A nanobody against a YokE-like PH domain

The surface that this nanobody covers is a stretch of β-sheet and its adjoining loops, where exposed aromatic rings lie among charged and polar side chains. It belongs to a YokE-like PH domain-containing protein from Bacillales. All structures and binding effects described here are model predictions, not experimental findings.

Target sequence: MERLATQAYYKMLRKIEGIHMETIADERELVLYPDKIVTKYREFPLEKVFDLSYKKVGEMDGLLYLHTQQGVYPYTVKENPAAFIQAVKERI

Starting binder: QLQLVESGGGLVQAGGSMRLSCAASGSVSGYIMGWHRQAPGKQRELVAAIYGRKLIYDDSVKGRFTISRDNTKNTVYLQMNSLKVEDTAVYYCARTSVEEPFLTYWGQGTQVTVSS

Modelled complex:
């Protein structure tokens, strides 16, 4: 499958080891293919994607929102996802 | 605060038709406008949505239901044809902004009952 664009996102995971709790950043990516967006746990056919939007949250962090038939999915991103959003919007 | 008011629900025989309306107290243009339904004991699910020129339908209603919008009347419609007993549910109108995605406005719902 041709990978047309990618966008890194992160999921903060909590681990409990004995009496300690730690938070780990799990790096993942959204991948744009000709007919779908694929994430670690989900696939979104582009025909069922309404739009993408971005809201900056911190100085370097933000939320990428994927608006789909299945619902709205937030993805935490470190870099402004403008290029990825543009690539997707050209195909939906 | 935005108000959404559904109308047009009721009892209909299988194979029949029904048209739902959703009157909004504000703009429907530029928003994701959707019809959702909730059958007893089930989770609310998206049936149809309109956003700009894009129309999205749940596979179970494709070819039978048509969503439309009148921006001058701030009203969204759901034309339901070839109704089946499994379409029985409370139907809700919803408005979602892409900029505030977790602030969705909902109507009160209108009951649709399809009898065999």
């Amino acid at each position: 499958m041709e990978r047309l664009a990618t966008q890194a996102y992160y999921k903060m995971l909590r681990k409990i080891e004995g009496i300690h709790m730690e938070t780990i950043a799990d790096e993942r990516e959204l991948v744009l293919y000709p007919d779908k967006i694929v994430t670690k746990y989900r696939e979104f056919p582009l025909e069922k994607v309404f739009d993408l939007s971005y809201k900056k949250v911190g100085e370097m962090d933000g939320l990428l929102y994927l608006h789909t038939q299945q619902g709205v999915y937030p993805y935490t991103v470190k870099e402004n996802p403008a290029a990825f959003i543009q690539a997707v919007k050209e195909r939906i | 605060q935005l108000q959404l008011v559904e109308s047009g629900g009721g009892l209909v025989q299988a194979g029949g038709s029904m048209r739902l309306s959703c009157a909004a107290s504000g703009s429907v243009s530029g928003y994701i406008m959707g019809w959702h339904r909730q059958a007893p004991g089930k989770q609310r699910e998206l049936v149809a949505a309109i956003y700009g020129r894009k129309l999205i339908y749940d596979d179970s209603v494709k070819g039978r239901f048509t969503i439309s919008r009148d921006n001058t009347k701030n009203t969204v419609y759901l034309q339901m044809n070839s109704l089946k007993v499994e379409d029985t549910a409370v139907y809700y109108c919803a408005r979602t902004s892409v900029e505030e995605p977790f602030l969705t406005y909902w109507g009160q719902g209108t009951q649709v009952t399809v009898s065999s």

Residues are numbered sequentially along each chain, without an antibody numbering scheme. Each mutant is made from, and compared with, the best design so far, called the parent.

1. D58E lengthens an acidic side chain in CDR2, where the binder's Asp58 only grazes target Gln69. Predicted binding stays where it was, and the parent is kept. Glu58 makes the same marginal contact, so the extra methylene seems to reach nothing useful.

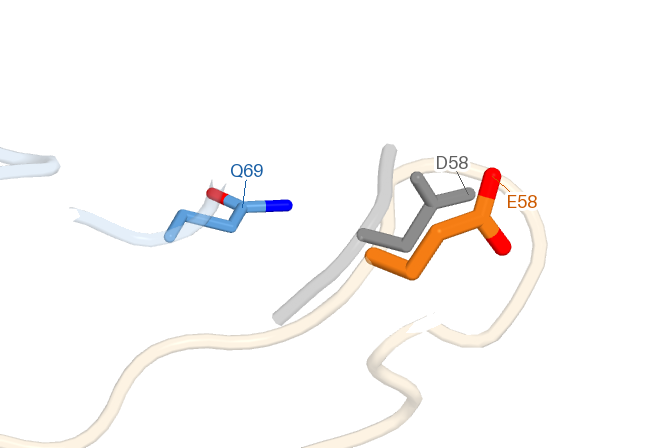
D58E beside target Gln69, with the old side chain in gray, the new one in orange and the target in blue. These views use one predicted model apiece and draw its polar contacts as dashes; some don't hold up in repeat predictions, and the text doesn't count them.

2. Y57F removes the hydroxyl from Tyr57, a CDR2 residue that brushes target Gln69. The mutant's predicted engagement with the target remains steady, and the parent stands. Phe57 lies just within reach of target Lys48 and Gln69, and the hydroxyl appears dispensable.

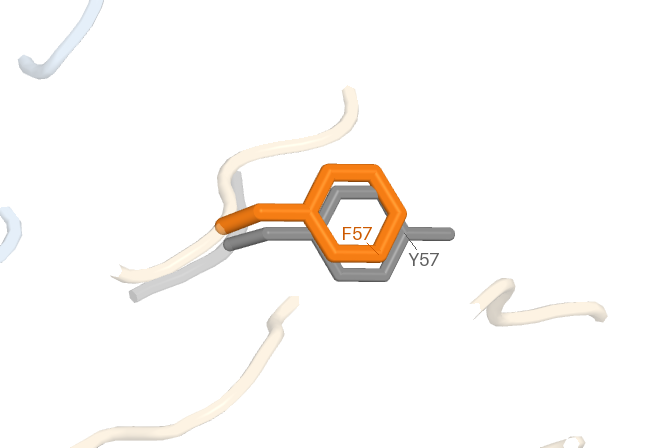
Y57F, with no target residue close enough to be drawn.

3. Y51D/E100M alters two loops. In CDR2, Tyr51 rests against target Phe50 and Asp51 and hydrogen-bonds to the latter, while Glu100 in CDR3 has no stable contact. After these edits, the binder is predicted to hold on far more loosely than the parent does. No reliable pose emerges. Replacing the ring with a carboxylate beside the target's own aspartate is a plausible cause, though the two edits are not separated.

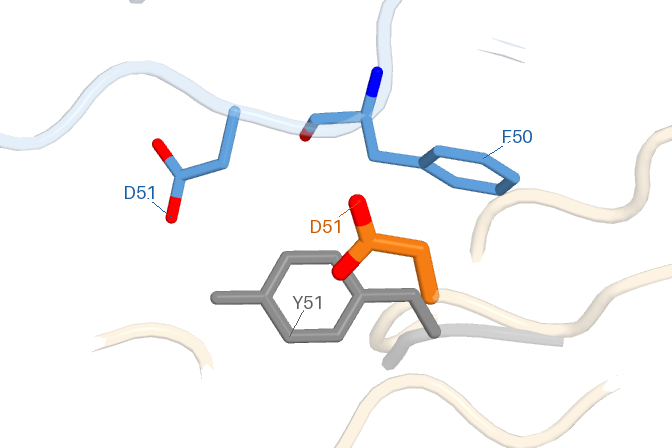
Y51D laid onto the parent's pose, beside target Phe50 and Asp51.

4. I56D puts a charge in place of Ile56, which in CDR2 lies against target Lys48, Phe50 and Gln69. Predicted binding gets worse, and the binder cannot be placed with confidence. Although a lysine is nearby, a salt bridge probably cannot repay the cost of losing nonpolar contact and stripping water from a carboxylate.

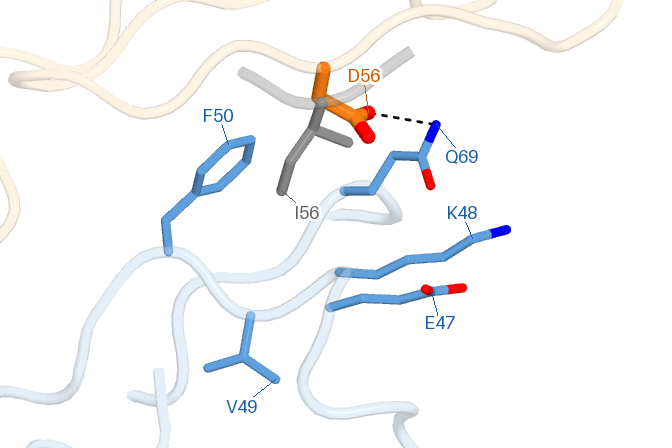
I56D among target Glu47, Lys48, Val49, Phe50 and Gln69.

5. I32F enlarges Ile32, the CDR1 residue that meets target Phe50 and His67. The mutant's computed engagement fades sharply. There is no dependable structure to inspect, but the space beside the two target rings may be too tight for a third.

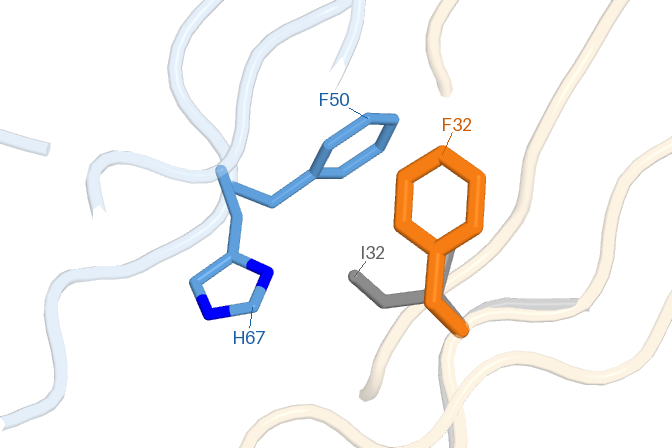
I32F laid onto the parent's pose, beside target Phe50 and His67.

6. F102L exchanges a ring for a branched chain in CDR3, where Phe102 covers target Tyr65, Val72 and Pro74. The binder is expected to hold on about as tightly as the parent, which is retained. Leu102 makes no lasting contact, suggesting that the ring's packing contributes little.

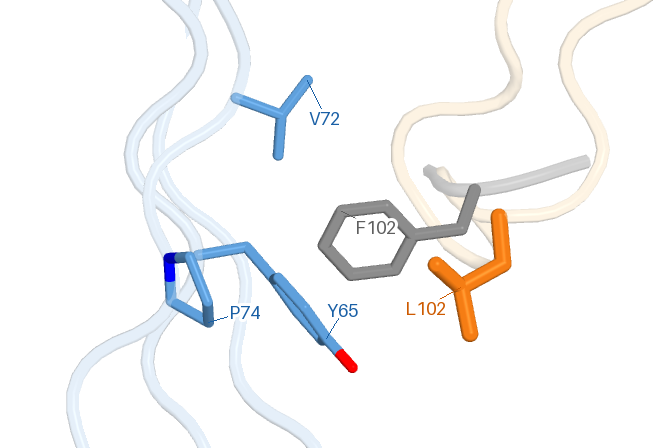
F102L near target Tyr65, Val72 and Pro74.

7. K54R/E99I changes two charged residues. Lys54 in CDR2 hydrogen-bonds to the backbone of target Leu46 and Val49 and leans on Glu47, whereas Glu99 in CDR3 has no steady partner. Modelled binding gets worse, and the pose is uncertain. A broad guanidinium group may fit poorly where the lysine amine sat, but the isoleucine could also be responsible.

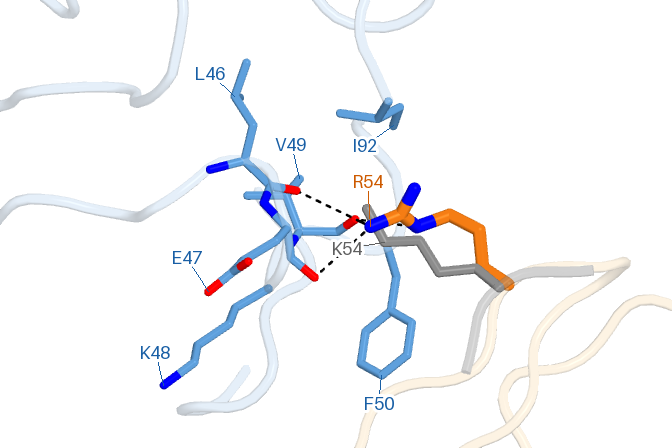
K54R near the target's Leu46 to Phe50 segment and Ile92.

8. E99T changes the binder's Glu99 alone, a residue without a settled contact. Predicted engagement remains steady, and the edit is not kept. Thr99 finds no partner either, and the binder's Phe102 comes away from target Tyr65 at no evident cost. This tolerance casts suspicion on K54R in the preceding mutant, although threonine is an imperfect guide to isoleucine.

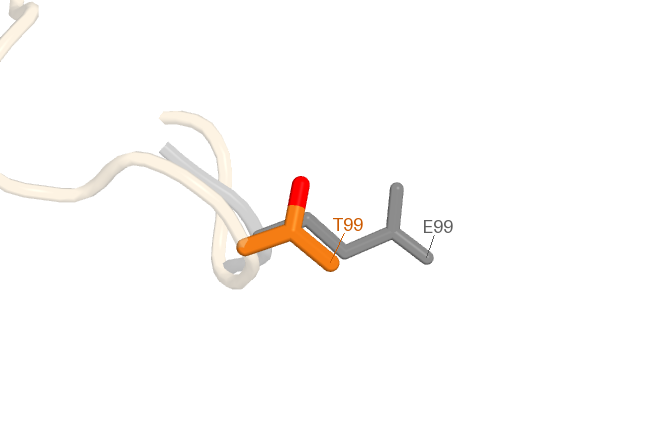
E99T, with no target residue near enough to show.

9. V98Y/E99Q edits neighbours in CDR3. Val98 lies on target His67 and forms backbone hydrogen bonds with Ser53 and His67, while the binder's Glu99 is unengaged. The mutant is predicted to hold on far more loosely than the parent does, and no trustworthy pose results. Since position 99 accepts threonine, the likelier cause is a bulky tyrosine pushing the loop's backbone off the sheet.

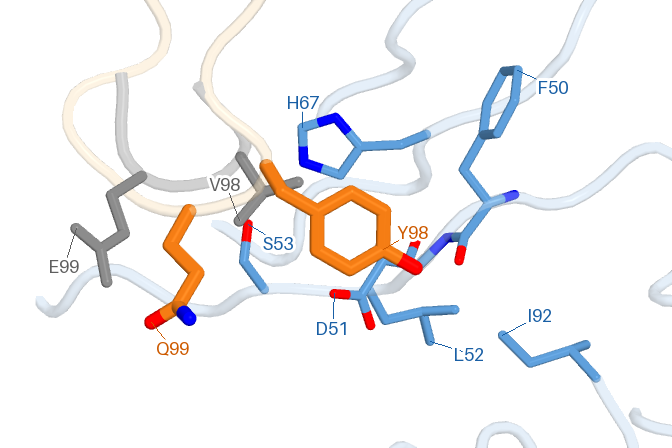
V98Y/E99Q laid onto the parent's pose, near target Phe50 to Ser53, His67 and Ile92.

10. P101Y places a large aromatic group in CDR3, where Pro101 nestles against target Tyr65, His67 and Val72. Computed binding gets much worse, leaving the complex without a well-defined arrangement. This patch probably has room only for a compact side chain.

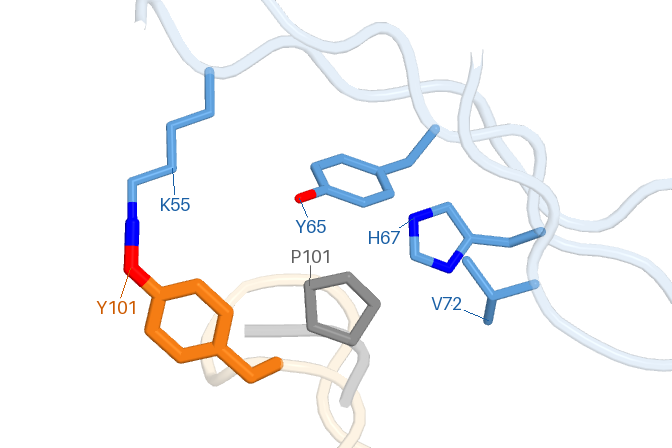
P101Y among target Lys55, Tyr65, His67 and Val72.

11. I56F/Y57F sets two phenylalanines in CDR2, replacing Ile56, which contacts target Lys48, Phe50 and Gln69, and Tyr57, which skims Gln69. The mutant's predicted engagement intensifies, and it becomes the parent. Phe56 adds target Val49 to the old contacts, and the backbone of Phe57 hydrogen-bonds to target Gln69. The binder's framework Leu46 gains target Phe50, while its Lys54 gives up both hydrogen bonds and the contact with target Glu47. As Y57F alone is neutral, the broader ring at 56 probably drives the gain, though the edits may cooperate.

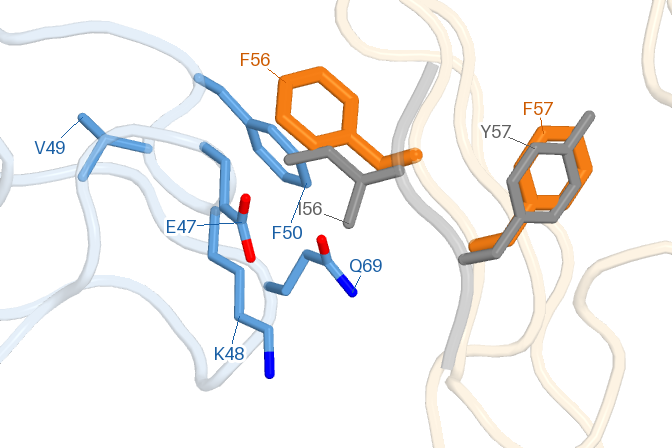
I56F/Y57F beside target Glu47, Lys48, Val49, Phe50 and Gln69.

12. K54H/S97T alters two lightly engaged residues: Lys54 in CDR2 now only grazes target Val49 and Ile92, and Ser97 in CDR3 scarcely reaches target His67. After these edits, the binder is expected to hold on far more loosely than the parent does. No reliable pose is found, and such slight contacts neither explain the loss nor assign it to one edit.

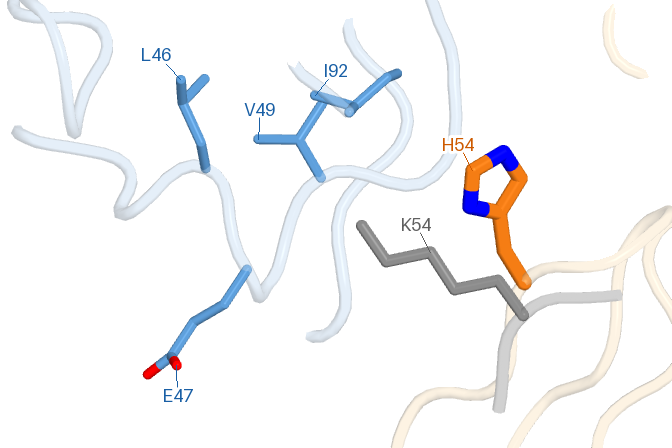
K54H near target Leu46, Glu47, Val49 and Ile92.

13. F57L removes the ring from the binder's Phe57, whose backbone bonds to target Gln69. Predicted binding gets worse. Leu57 has no persistent contact, and the binder's Leu46 parts from target Phe50. Because the lost bond involves the main chain, the ring may act indirectly by holding CDR2 in position.

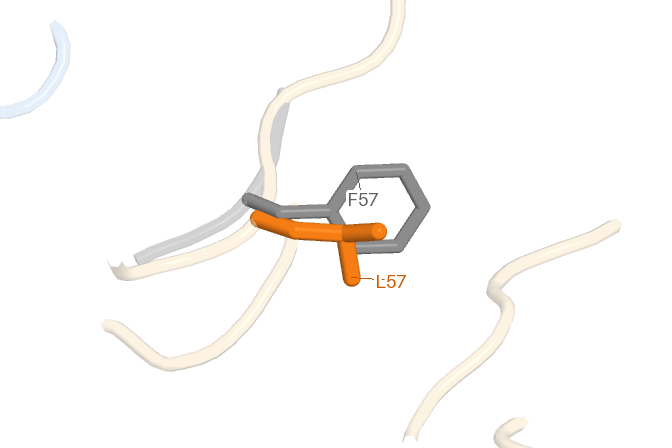
F57L, with no target residue close enough to appear.

14. P101V substitutes a small branched side chain for the binder's Pro101, which sits on target Tyr65, His67 and Val72. Modelled engagement intensifies, and the edit is carried forward. Val101 keeps target Tyr65 and His67. Elsewhere, the binder's Lys54 gains target Ile92 and its Val98 gains target Asp51, while target His67 loses its packing with Ile32 and its hydrogen bond with Val98. Valine may let the loop settle differently while staying small enough to fit.

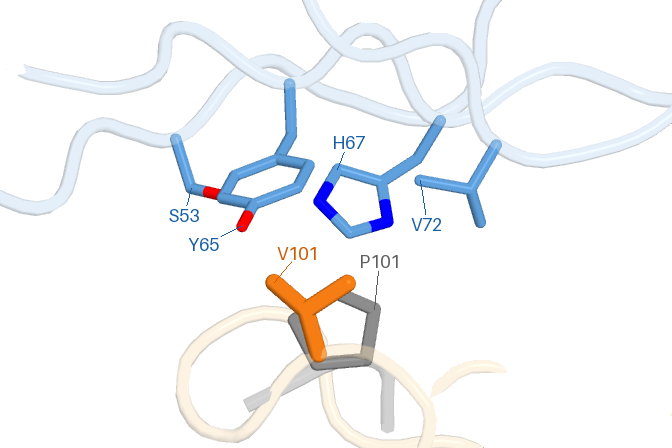
P101V among target Ser53, Tyr65, His67 and Val72.

15. F57T brings a small polar residue to the binder's Phe57, still linked by its backbone to target Gln69. The mutant is predicted to hold on more loosely than the parent does. Thr57 merely brushes that glutamine, and the binder's Lys54 trades target Ile92 for the backbone of target Leu46. As with leucine, losing the aromatic ring seems to unsettle the loop.

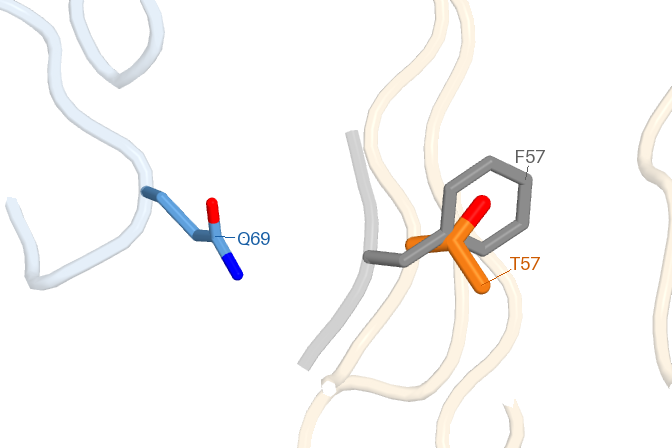
F57T beside target Gln69.

16. V98N introduces an amide at the binder's Val98, which presses on target Asp51 and His67 and makes a backbone hydrogen bond to Ser53. Computed binding gets much worse, with no dependable pose. Asparagine is close to valine in size but polar and not β-branched. Taken with the tyrosine mutant, this suggests a need for both compactness and nonpolar character.

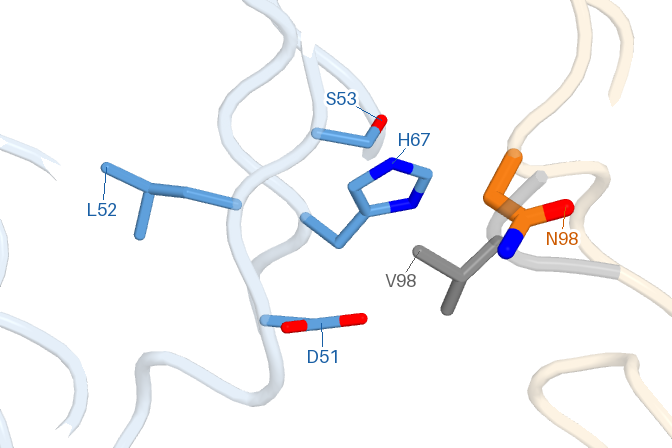
V98N near target Asp51, Leu52, Ser53 and His67.

17. T96S takes a methyl group from Thr96, a CDR3 residue with no sustained target contact. The mutant's predicted engagement intensifies, and it becomes the parent. Ser96 has no steady partner either, so contacts do not explain the gain. An effect on the shape of the loop is possible.

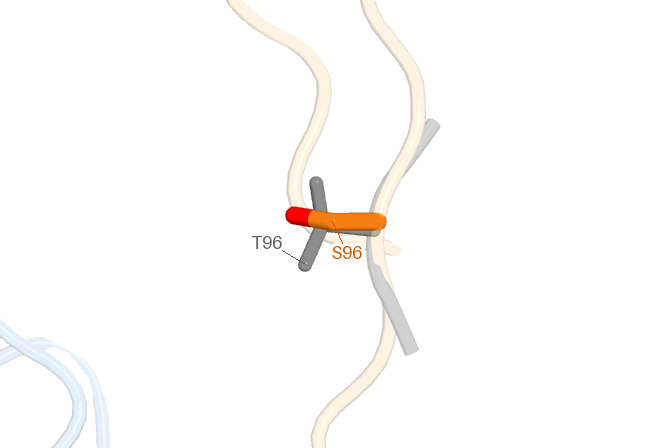
T96S, with no target residue within drawing distance.

18. F56L trims the binder's Phe56, which now spans target Glu47, Lys48, Val49, Phe50 and Gln69. After this edit, the binder is expected to hold on more loosely than the parent does. Leu56 reaches only target Lys48, Phe50 and Gln69, as isoleucine did. The binder's Asp59 loses its salt bridge to target Lys48, although its Lys54 gains a bond to the backbone of target Val49. An aliphatic chain apparently covers too little of this surface.

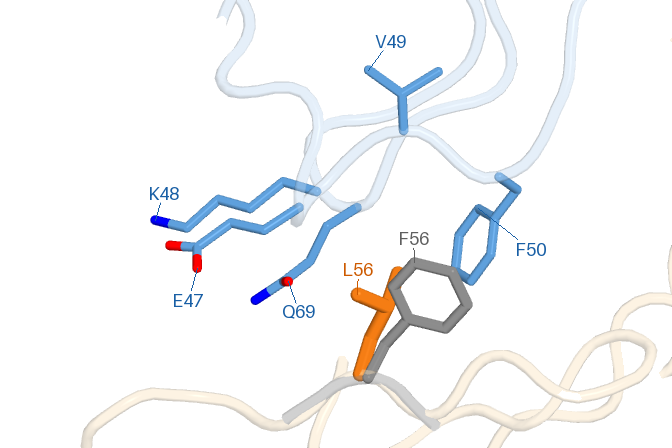
F56L against target Glu47, Lys48, Val49, Phe50 and Gln69.

19. F56Y adds a hydroxyl to the same binder ring, which lies across target Glu47 to Phe50 and Gln69. Predicted binding gets worse. Tyr56 retains only target Phe50 and Gln69. The binder's Lys54 again bonds to the backbone of target Val49, but its Asp59 loses the salt bridge, and its Phe57 and Val98 lose their backbone bonds to target Gln69 and Ser53. Accommodating the hydroxyl probably shifts the binder enough to disturb both loops.

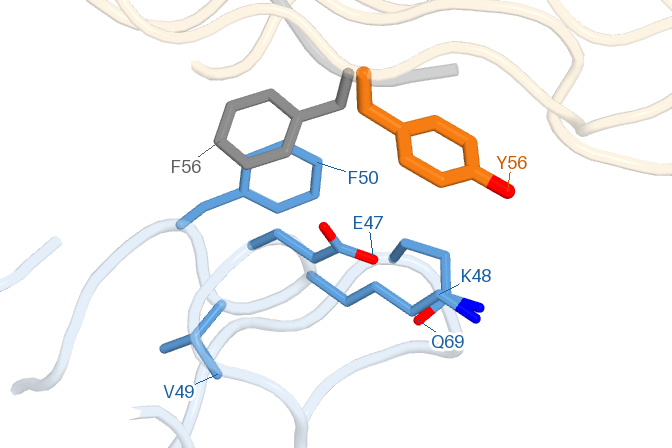
F56Y against target Glu47, Lys48, Val49, Phe50 and Gln69.

The best design overall is mutant 17, which carries I56F/Y57F/T96S/P101V. It is predicted to bind far better than the starting binder, and its interface is modelled with confidence.

Final binder: QLQLVESGGGLVQAGGSMRLSCAASGSVSGYIMGWHRQAPGKQRELVAAIYGRKLFFDDSVKGRFTISRDNTKNTVYLQMNSLKVEDTAVYYCARSSVEEVFLTYWGQGTQVTVSS

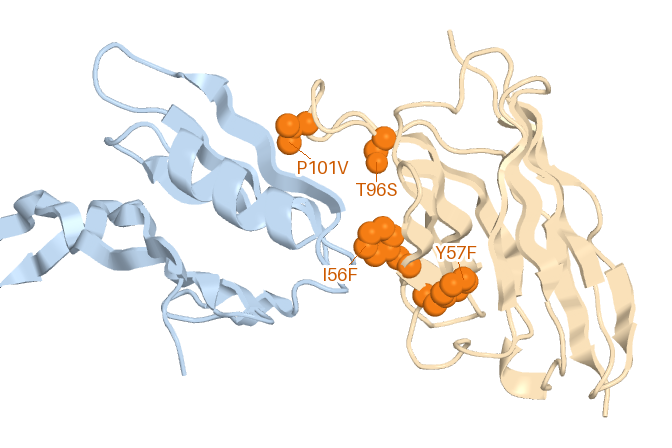
The final complex, with the target in pale blue, the binder in pale orange and side chains that differ from the start as orange spheres.

The predictions favor a binder that surrounds target Phe50 with nonpolar surface, supplied here by Ile32, Ala49, Tyr51 and Phe56. At binder position 56 they prefer phenylalanine to aliphatic, acidic or hydroxyl-bearing side chains, and at 57 an aromatic ring, which seems to support the backbone bond to target Gln69. Polar links border this core, from binder Tyr51 to target Asp51 and from binder Asp59 to target Lys48.

Around target Tyr65 and His67, the predictions favor compact nonpolar residues, with valine at binder positions 98 and 101 and the CDR3 backbone close enough to bond to target Ser53 and Lys55. Serine is preferred to threonine at binder position 96, while 58, 99 and 102 each tolerate a substitution. The changes to avoid are large rings at 32 and 101, an amide at 98 and a carboxylate at 56. On the weaker evidence of paired edits, the predictions also favor keeping the binder's Tyr51 and Lys54 and avoiding bulk at 98.